# Designing a nanobody against a Lysinibacillus 4'-phosphopantetheinyl transferase domain

The starting design is a nanobody that lies across a largely helical face of its target, a 4'-phosphopantetheinyl transferase domain-containing protein from Lysinibacillus. Every structure and binding effect here is computed rather than measured.

Target sequence: MTKCNQLNIYLYKTQHVNKYNSDLFKRFLLLKEAGLADVQFQYGPYGKPFVHVPDVHFNISHSGQYLAGAVSTCSFIGIDIERIKPIDFDCIDFFMSEKEISYFKEIRLKEEKLDYFYTIWTLKEAYSKMLGMGLHMKLTEISMDNQQIKPTLKDVFCHSIRVDNLYRLSLICSQEMNLNVIHITEDLIIQELKHNQFI

Starting nanobody: EVQLVESGGGLVQTGDSLRLSCAASGSVSNINSSAWFRQAPGKQRELVARVDNDGSTAYADFAKVRFTISRDTAKQTVYLQMSSLRPEDTAVYYCAVAKGIDVYWGQGTQVTVSS

Co-folded model of the target and the binder:
């Protein structure tokens, strides 16, 4: 099992995300990182899966061709992945803080504006998922630029990367973690699940 | 999909009041925020006021004293009460709602304030 200060982020690329490969991915994550087989998933009011196992925190996200997920036995986590695509920036008034909007307006290049947009959005989505609050959070009162997160856990650690230069992946943790990004294939998922007689 | 229908715009004189209404229909669950924007000729669209799910509000500086946003959750309607109107307030006023980064817009209602 992974050390308490380490977190593996799994990226599973597929032709299209569906219920079958999402279920395989969730089961793989819990087996590989928590040693749990044959778990029953519960679903929150916003459709996000969870398990009733003490001290097991997991979260998944999908966008385009990717499923992203992580499991921790030490940290609360939230993860969000989004395909970067052209968008009207009219929505920034709904989720960016005043400081974030001010900085956003100073960015001159459209590609850099778009990158900042998805960075802030995926971080705020990941944070709301870690807290389990969904769209009920007041996203404009949280600022990721200066780490001022209210009302928040005492410690919040933000991470954000590009995936295939086409996606933004963000992770929020409640403690400092050493992150590894692991690309996996369907064959590896199936091999792991079959070896443990899960499928 | 959310459909938005604005009403209440028109021609008024300086000093008058207007109340704009925005009725939402369709998939109205999971709206996190509702807002009024305006766009004057030759200018960019700008936020006027926003109301969030918990009822908290935010206003642009020009609107803080003279305008009030409110929401009737039972009617799925958002209001903008505008008072002490000035010629500078002449614009098309747009209702908007957000579900995450998806923003739904009304077609706009014209407000014209004459001297």
């Amino acid at each position: 099992m992974t050390k308490c200060n380490q977190l593996n982020i799994y990226l599973y690329k597929t032709q299209h995300v569906n219920k079958y490969n999402s279920d395989l991915f969730k089961r793989f994550l819990l087996l590989k990182e928590a040693g749990l087989a044959d778990v029953q998933f519960q679903y929150g009011p916003y459709g996000k899966p969870f398990v009733h196992v003490p001290d097991v925190h997991f979260n998944i996200s999908h966008s385009g061709q990717y499923l992203a997920g992580a499991v921790s036995t030490c940290s609360f986590i939230g993860i969000d992945i989004e395909r970067i695509k052209p968008i009207d920036f009219d929505c920034i008034d709904f989720f960016m803080s005043e400081k974030e909007i001010s900085y956003f307006k100073e960015i001159r290049l459209k590609e850099e504006k778009l990158d900042y947009f998805y960075t802030i959005w995926t971080l705020k989505e990941a944070y709301s998922k870690m807290l389990g609050m969904g769209l009920h959070m007041k996203l404009t009162e949280i600022s990721m630029d200066n780490q001022q997160i209210k009302p928040t856990l005492k410690d919040v650690f933000c991470h954000s990367i590009r995936v295939d230069n086409l996606y933004r992946l963000s992770l929020i943790c409640s403690q400092e973690m050493n992150l590894n990004v692991i690309h996996i294939t369907e064959d590896l998922i199936i091999q792991e699940l079959k070896h443990n007689q899960f499928i | 999909e959310v459909q938005l229908v604005e009403s209440g715009g028109g021609l008024v004189q300086t000093g008058d009041s207007l109340r704009l209404s925005c009725a939402a229909s369709g998939s109205v669950s999971n709206i996190n925020s509702s807002a009024w924007f305006r766009q004057a000729p030759g200018k960019q669209r700008e936020l006027v006021a926003r109301v969030d799910n918990d009822g908290s509000t935010a206003y642009a500086d020009f609107a803080k004293v003279r305008f009030t946003i409110s929401r009737d959750t039972a009617k799925q309607t958002v209001y903008l009460q505008m008072s002490s109107l000035r010629p500078e307030d002449t614009a098309v006023y747009y209702c908007a709602v957000a579900k995450g980064i998806d923003v739904y817009w009304g077609q706009g209602t014209q407000v014209t304030v004459s001297s």

Residues are numbered sequentially along each chain, not by an antibody scheme. The nanobody's Ser33, Ala35, Phe37, Arg50, Ala98 and Val103 gather around the target's Phe94. Its Ile101, in CDR3, rests against the target's Ile87, Cys91, Phe117 and Trp121. Framework Arg45 and CDR2 Asp54 form salt bridges with the target's Asp90 and Lys138, respectively.

Each trial mutates the incumbent, the best design so far, and is compared with it.

## 1. What do Asp52Glu and Ile101Asn do?

Prediction: The variant is a poorer predicted binder, so the starting design stays. Before the mutations, Asp52 in CDR2 only grazes the target's Lys138 and Thr140, while Ile101 fills a hydrophobic patch. The variant cannot be placed reliably, so its contacts are unknown. A polar amide probably suits that patch badly, though the longer acid at 52 may share the blame.

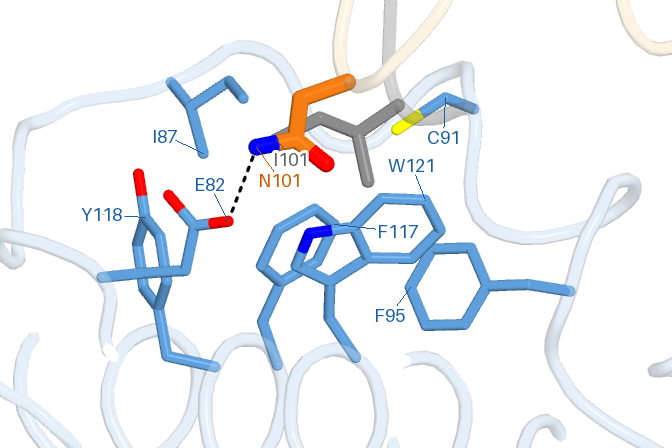
Ile101Asn near the target's Ile87, Cys91, Phe117 and Trp121, with the old side chain gray, the new one orange and target residues blue. Each close-up shows one of several predicted models, with close polar atoms joined by dashes; the text follows the consensus of the predictions, so the two can differ.

## 2. How do Asn32Gln and Ser33Ala fare?

Prediction: This pair comes out ahead in the prediction and joins the incumbent. Both CDR1 positions keep their partners, with Gln32 against the target's Leu135 and Ala33 against its Phe94, so the contacts do not explain the gain. Shedding a hydroxyl beside an aromatic ring may help, as may glutamine's longer reach.

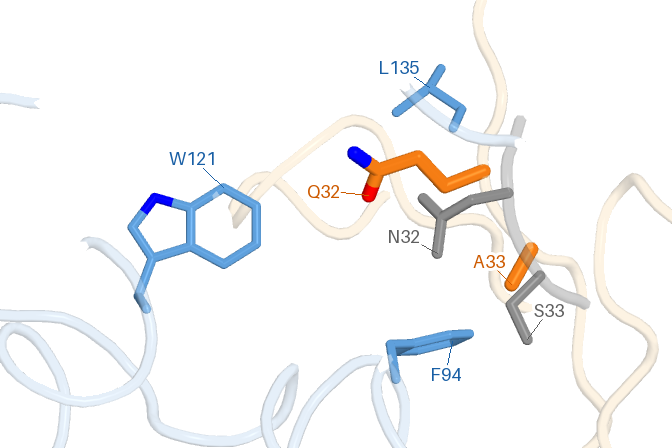
Asn32Gln and Ser33Ala with the target's Phe94, Trp121 and Leu135.

## 3. What follows from Gln32Leu and Val103Trp?

Prediction: The result is a far poorer predicted binder, and both mutations are dropped. In the incumbent, Gln32 touches the target's Leu135, and Val103 in CDR3 fits against its Cys91 and Phe94. No dependable pose emerges for the variant. Tryptophan may be too bulky for a space that valine occupies, but its effect cannot be separated from that of Leu32.

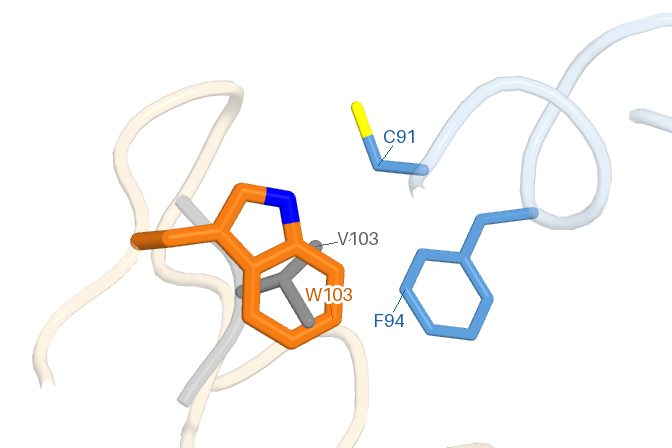
Val103Trp beside the target's Cys91 and Phe94.

## 4. Where do Ala33Ser and Ala96Met leave the design?

Prediction: They leave it far behind in the prediction, and the incumbent stands. Ala33 lies against the target's Phe94, which Ala96, at the base of CDR3, just brushes. The variant's placement is uncertain. Serine was already accommodated at 33 in the starting design, so crowding by methionine is the likelier cause, although this pair cannot prove it.

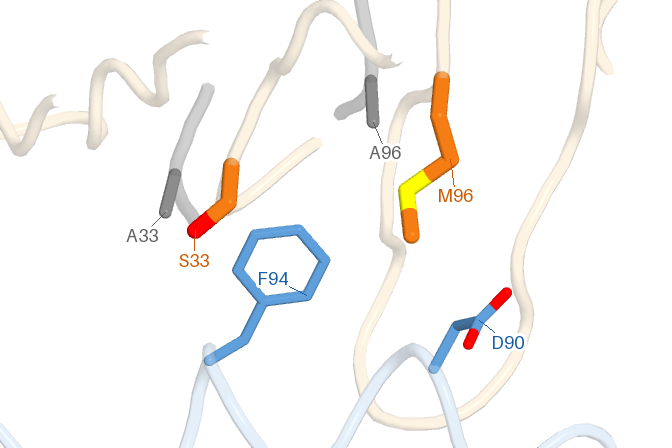
Ala96Met and Ala33Ser near the target's Asp90 and Phe94.

## 5. What is the effect of Ser34Ile and Ile101Leu?

Prediction: The variant is a better predicted binder and becomes the incumbent. Ser34 in CDR1 has only a faint contact with the target's Phe94, and Ile34 has no consistent contact at all. Leu101 keeps the target's Ile87, Phe117 and Trp121 but leaves its Cys91, while the nanobody's Val103 loses touch with Phe94.

These losses do not account for an improvement. Ile34 might steady the nanobody's own fold, but neither mutation is tested alone here.

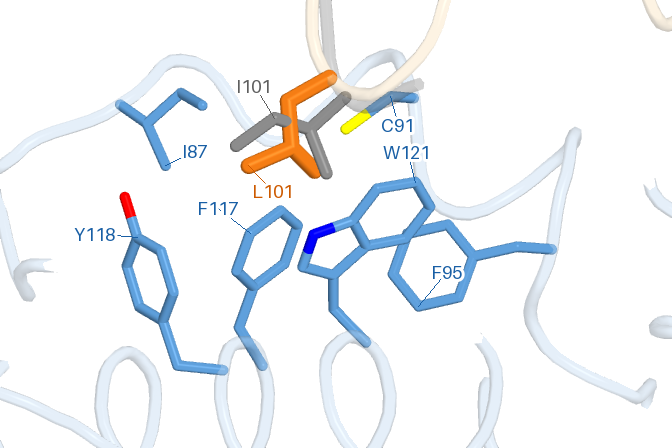
Ile101Leu among the target's Ile87, Cys91, Phe117 and Trp121.

## 6. What happens with Arg50Asp and Leu101Met?

Prediction: This combination comes out far behind in the prediction and is discarded. The incumbent's Arg50, in CDR2, hydrogen-bonds to the target's Thr140 and Asp93 backbone, and also lies against its Phe94. Leu101 occupies the hydrophobic patch.

The variant has no trustworthy pose. Aspartate would lose arginine's reach and hydrogen-bond donors while bringing negative charge near the target's Asp93. That seems more disruptive than the still hydrophobic methionine, though the two are not separated.

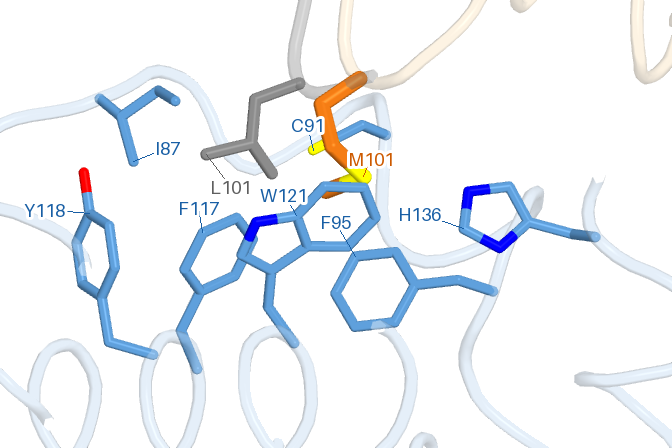
Leu101Met, with the variant laid onto the earlier design's pose, near the target's Ile87, Phe117 and Trp121.

## 7. What does Ala96Asn do by itself?

Prediction: It makes a far poorer predicted binder, so alanine stays. Ala96 hardly reaches the target's Phe94, yet with asparagine the complex can no longer be modelled with confidence. This time a single mutation is responsible. Together with the methionine trial, it suggests that position 96 has little room for a larger side chain, polar or not.

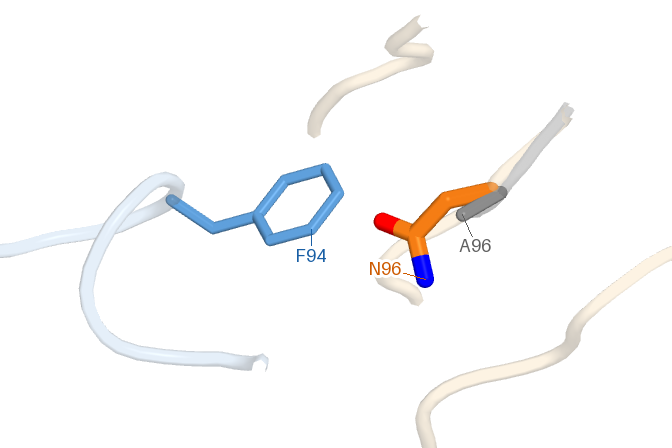
Ala96Asn, with the variant laid onto the earlier design's pose, beside the target's Phe94.

## 8. How does the design respond to Ala35Met and Leu101Lys?

Prediction: It falls far behind in the prediction, and neither mutation is kept. Ala35 in CDR1 sits against the target's Phe94, and Leu101 against its Ile87, Phe117 and Trp121. With no reliable pose for the variant, two explanations remain open. Methionine may crowd the Phe94 ring, and lysine may pay a price for burying its charge among hydrophobic residues.

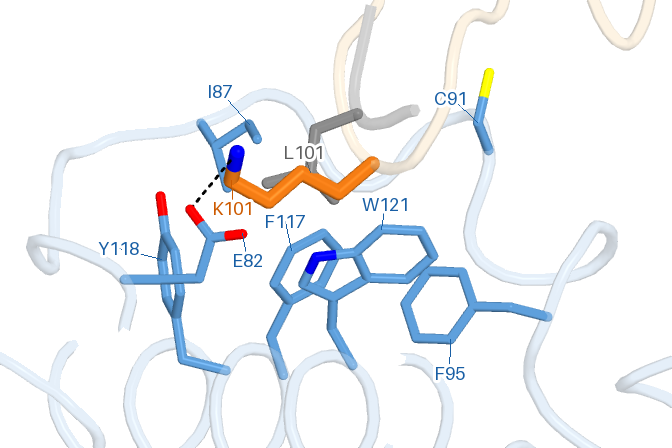
Leu101Lys near the target's Glu82, Ile87, Phe117 and Trp121.

## 9. What comes of Ala35Ser and Ala96Arg?

Prediction: A far poorer predicted binder results, leaving the incumbent in place. Both alanines border the target's Phe94, Ala35 closely and Ala96 marginally, and the variant finds no convincing placement. Arginine fits the pattern of larger residues faring badly at 96, presumably through crowding. The part played by serine is unknown.

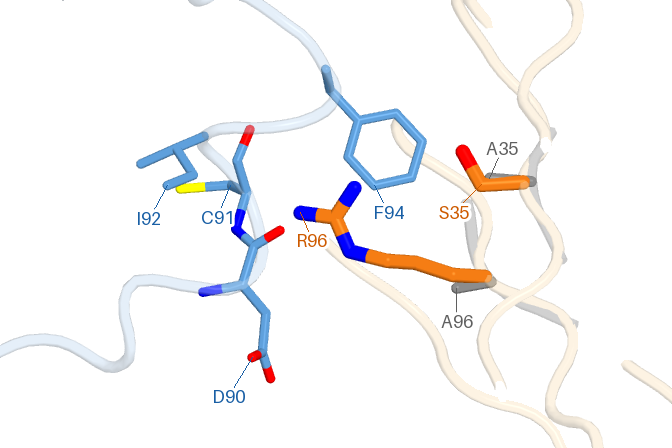
Ala96Arg and Ala35Ser, with the variant laid onto the earlier design's pose, near the target's Asp90, Cys91 and Phe94.

## 10. What do Asn53Phe and Ala98Arg change?

Prediction: The pair yields a better predicted binder, and both mutations are carried forward. Asn53 in CDR2 has no lasting contact, whereas Phe53 lies along the target's loop at His136, Met137 and Lys138. Ala98 in CDR3 touches only the target's Phe94, while Arg98 also reaches Phe95 and Leu139 and hydrogen-bonds to the Phe94 backbone.

Elsewhere, the nanobody's Asp52 and Ser56 engage the target's Lys138, and Arg45 settles against its Asp90. Leu101 and Val103 lose the target's Ile87 and Asp90, respectively. Both new side chains cover more surface, so either or both could supply the gain.

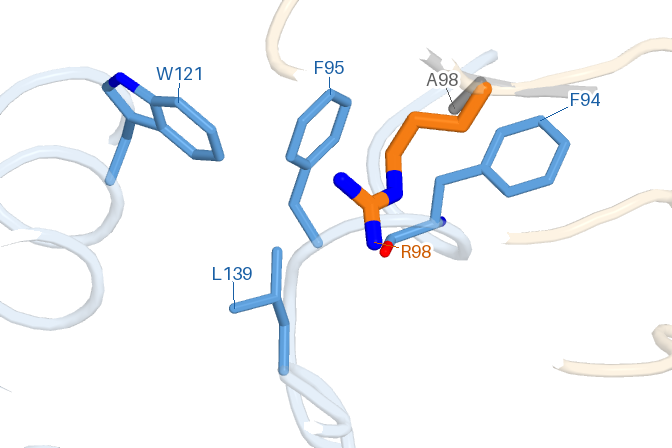
Ala98Arg among the target's Phe94, Phe95, Trp121 and Leu139.

## 11. What does Leu101Ile do on its own?

Prediction: This return to the starting residue comes out ahead in the prediction and is kept. Leu101 now touches the target's Phe95, Phe117 and Trp121, and Ile101 trades Phe95 for Tyr118. The two side chains are the same size, so isoleucine's branching probably fits this aromatic patch better. The gain in trial 5 may therefore have come from Ile34, although the surroundings have since changed.

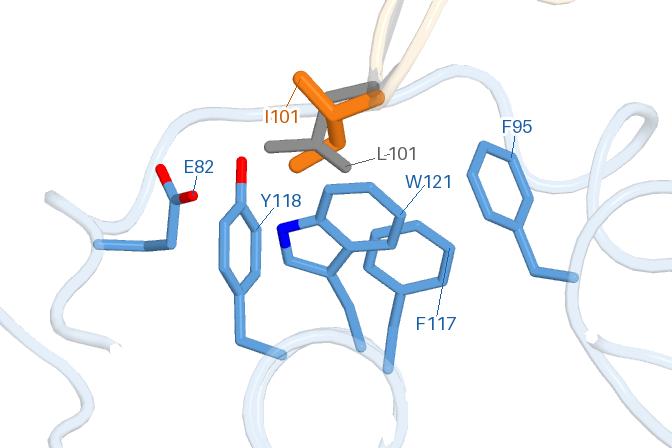
Leu101Ile beside the target's Phe95, Phe117, Tyr118 and Trp121.

## 12. How do Ile34Val and Phe53Tyr compare with the incumbent?

Prediction: The variant comes out about level in the prediction, so the incumbent stays. Here both isoleucine and valine at 34 merely skim the target's Phe94. Tyr53 keeps the ring's contacts with the target's His136, Met137 and Lys138 and adds a hydrogen bond to the His136 backbone. That bond may only repay the cost of removing water from the hydroxyl.

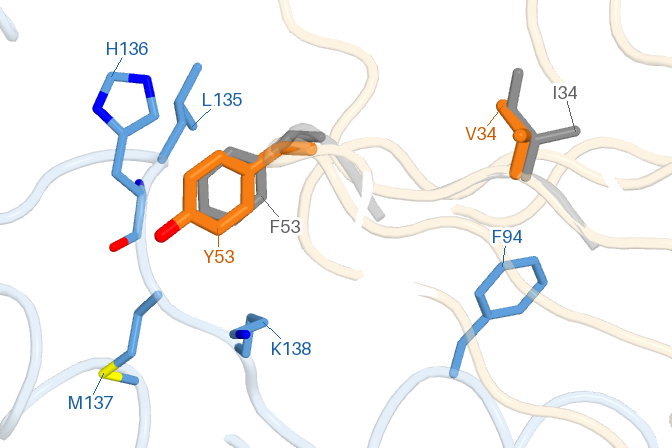
Phe53Tyr and Ile34Val with the target's Phe94, His136, Met137 and Lys138.

## 13. What about Ala35Gly with Phe53Tyr?

Prediction: Predicted binding is essentially unchanged, and neither mutation is adopted. Without alanine's methyl group, position 35 has only a slight contact with the target's Phe94. Tyr53 again bonds to the target's His136 backbone and touches His136 and Lys138, but not Met137. Either aromatic ring seems acceptable at 53, and shrinking 35 appears tolerable, unless small effects cancel.

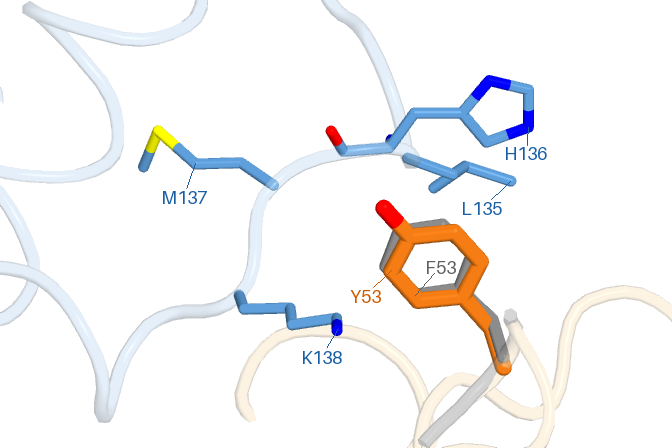
Phe53Tyr along the target's His136, Met137 and Lys138.

## 14. What is the outcome of Asp54Thr and Val97Asn?

Prediction: The design becomes a far poorer predicted binder, and both mutations are set aside. Neutral Thr54 loses aspartate's salt bridge to the target's Lys138 and scarcely meets that residue. Position 97 in CDR3 stays marginal to the target's Phe94.

The nanobody's Arg45 also loses its salt bridge to the target's Asp90, and Asn30 leaves the target's Leu135. Phe53, Arg98 and Ile101 pick up the target's Leu135, Trp121 and Ile87, respectively. The lost charge pairs probably outweigh this packing, though Asn97 could also unsettle the base of CDR3.

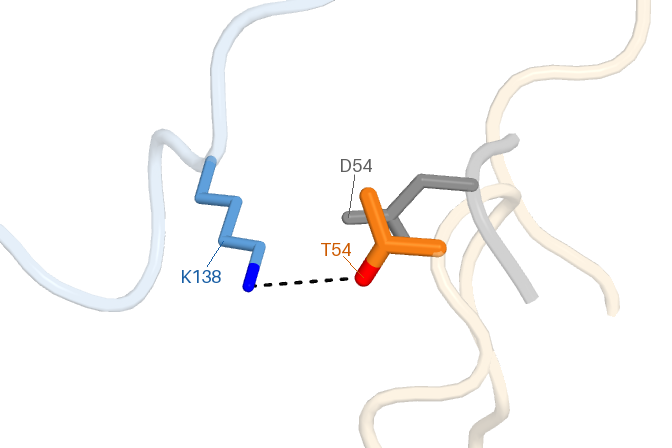
Asp54Thr next to the target's Lys138.

## 15. How do Asn30Met and Arg98Phe turn out?

Prediction: They finish far behind in the prediction, and the incumbent holds. In CDR1, Met30 keeps asparagine's contact with the target's Leu135 and adds Tyr46. Phe98 retains only the target's Phe94, giving up Phe95 and Leu139.

The nanobody's Asp52 gains a salt bridge to the target's Lys138, but Arg50 loses the target's Thr140 and Arg45 sits less closely on its Asp90. A rigid ring may be unable to follow arginine's flexible path, though Met30 could contribute too.

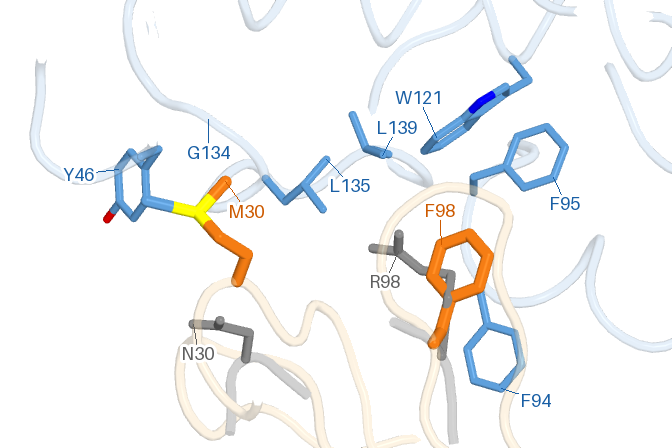
Arg98Phe and Asn30Met with the target's Tyr46, Phe94, Phe95, Leu135 and Leu139.

## What does this target want from a binder?

The best design overall comes from trial 11. It carries Asn32Gln, Ser33Ala, Ser34Ile, Asn53Phe and Ala98Arg, has a confidently modelled interface, and is a far better predicted binder than the start.

Final nanobody: EVQLVESGGGLVQTGDSLRLSCAASGSVSNIQAIAWFRQAPGKQRELVARVDFDGSTAYADFAKVRFTISRDTAKQTVYLQMSSLRPEDTAVYYCAVRKGIDVYWGQGTQVTVSS

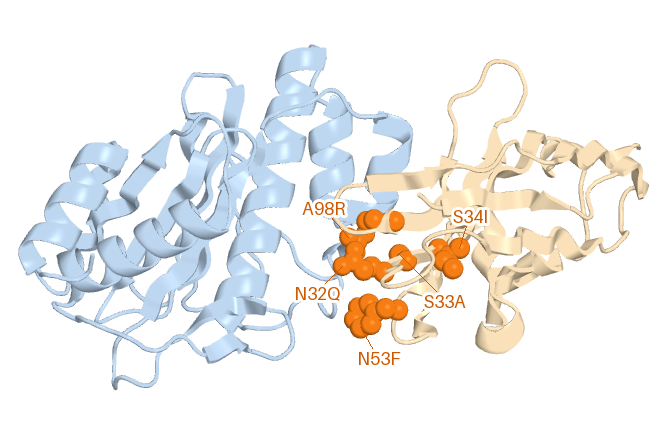
The final complex, with the target pale blue, the nanobody pale orange and the side chains that differ from the start as orange spheres.

The predictions favor a snug seat for the target's Phe94, lined by the nanobody's small Ala33, Ala35 and Ala96 along with Phe37 and Val103. They prefer isoleucine at 101 against the target's Phe117, Tyr118 and Trp121. Designs with an aromatic ring at 53 on the target's loop, and a long arginine at 98 reaching its Phe95 and Leu139, also do well. Around this core, the favored designs keep the nanobody's Arg45, Arg50 and Asp54 paired with the target's Asp90, Asp93 backbone and Lys138, respectively.

The clearest thing to avoid is enlarging position 96. Paired mutations also caution, less firmly, against bulk at 35 or 103, polar or charged residues at 101, phenylalanine at 98, and giving up the native charge at 50 or 54.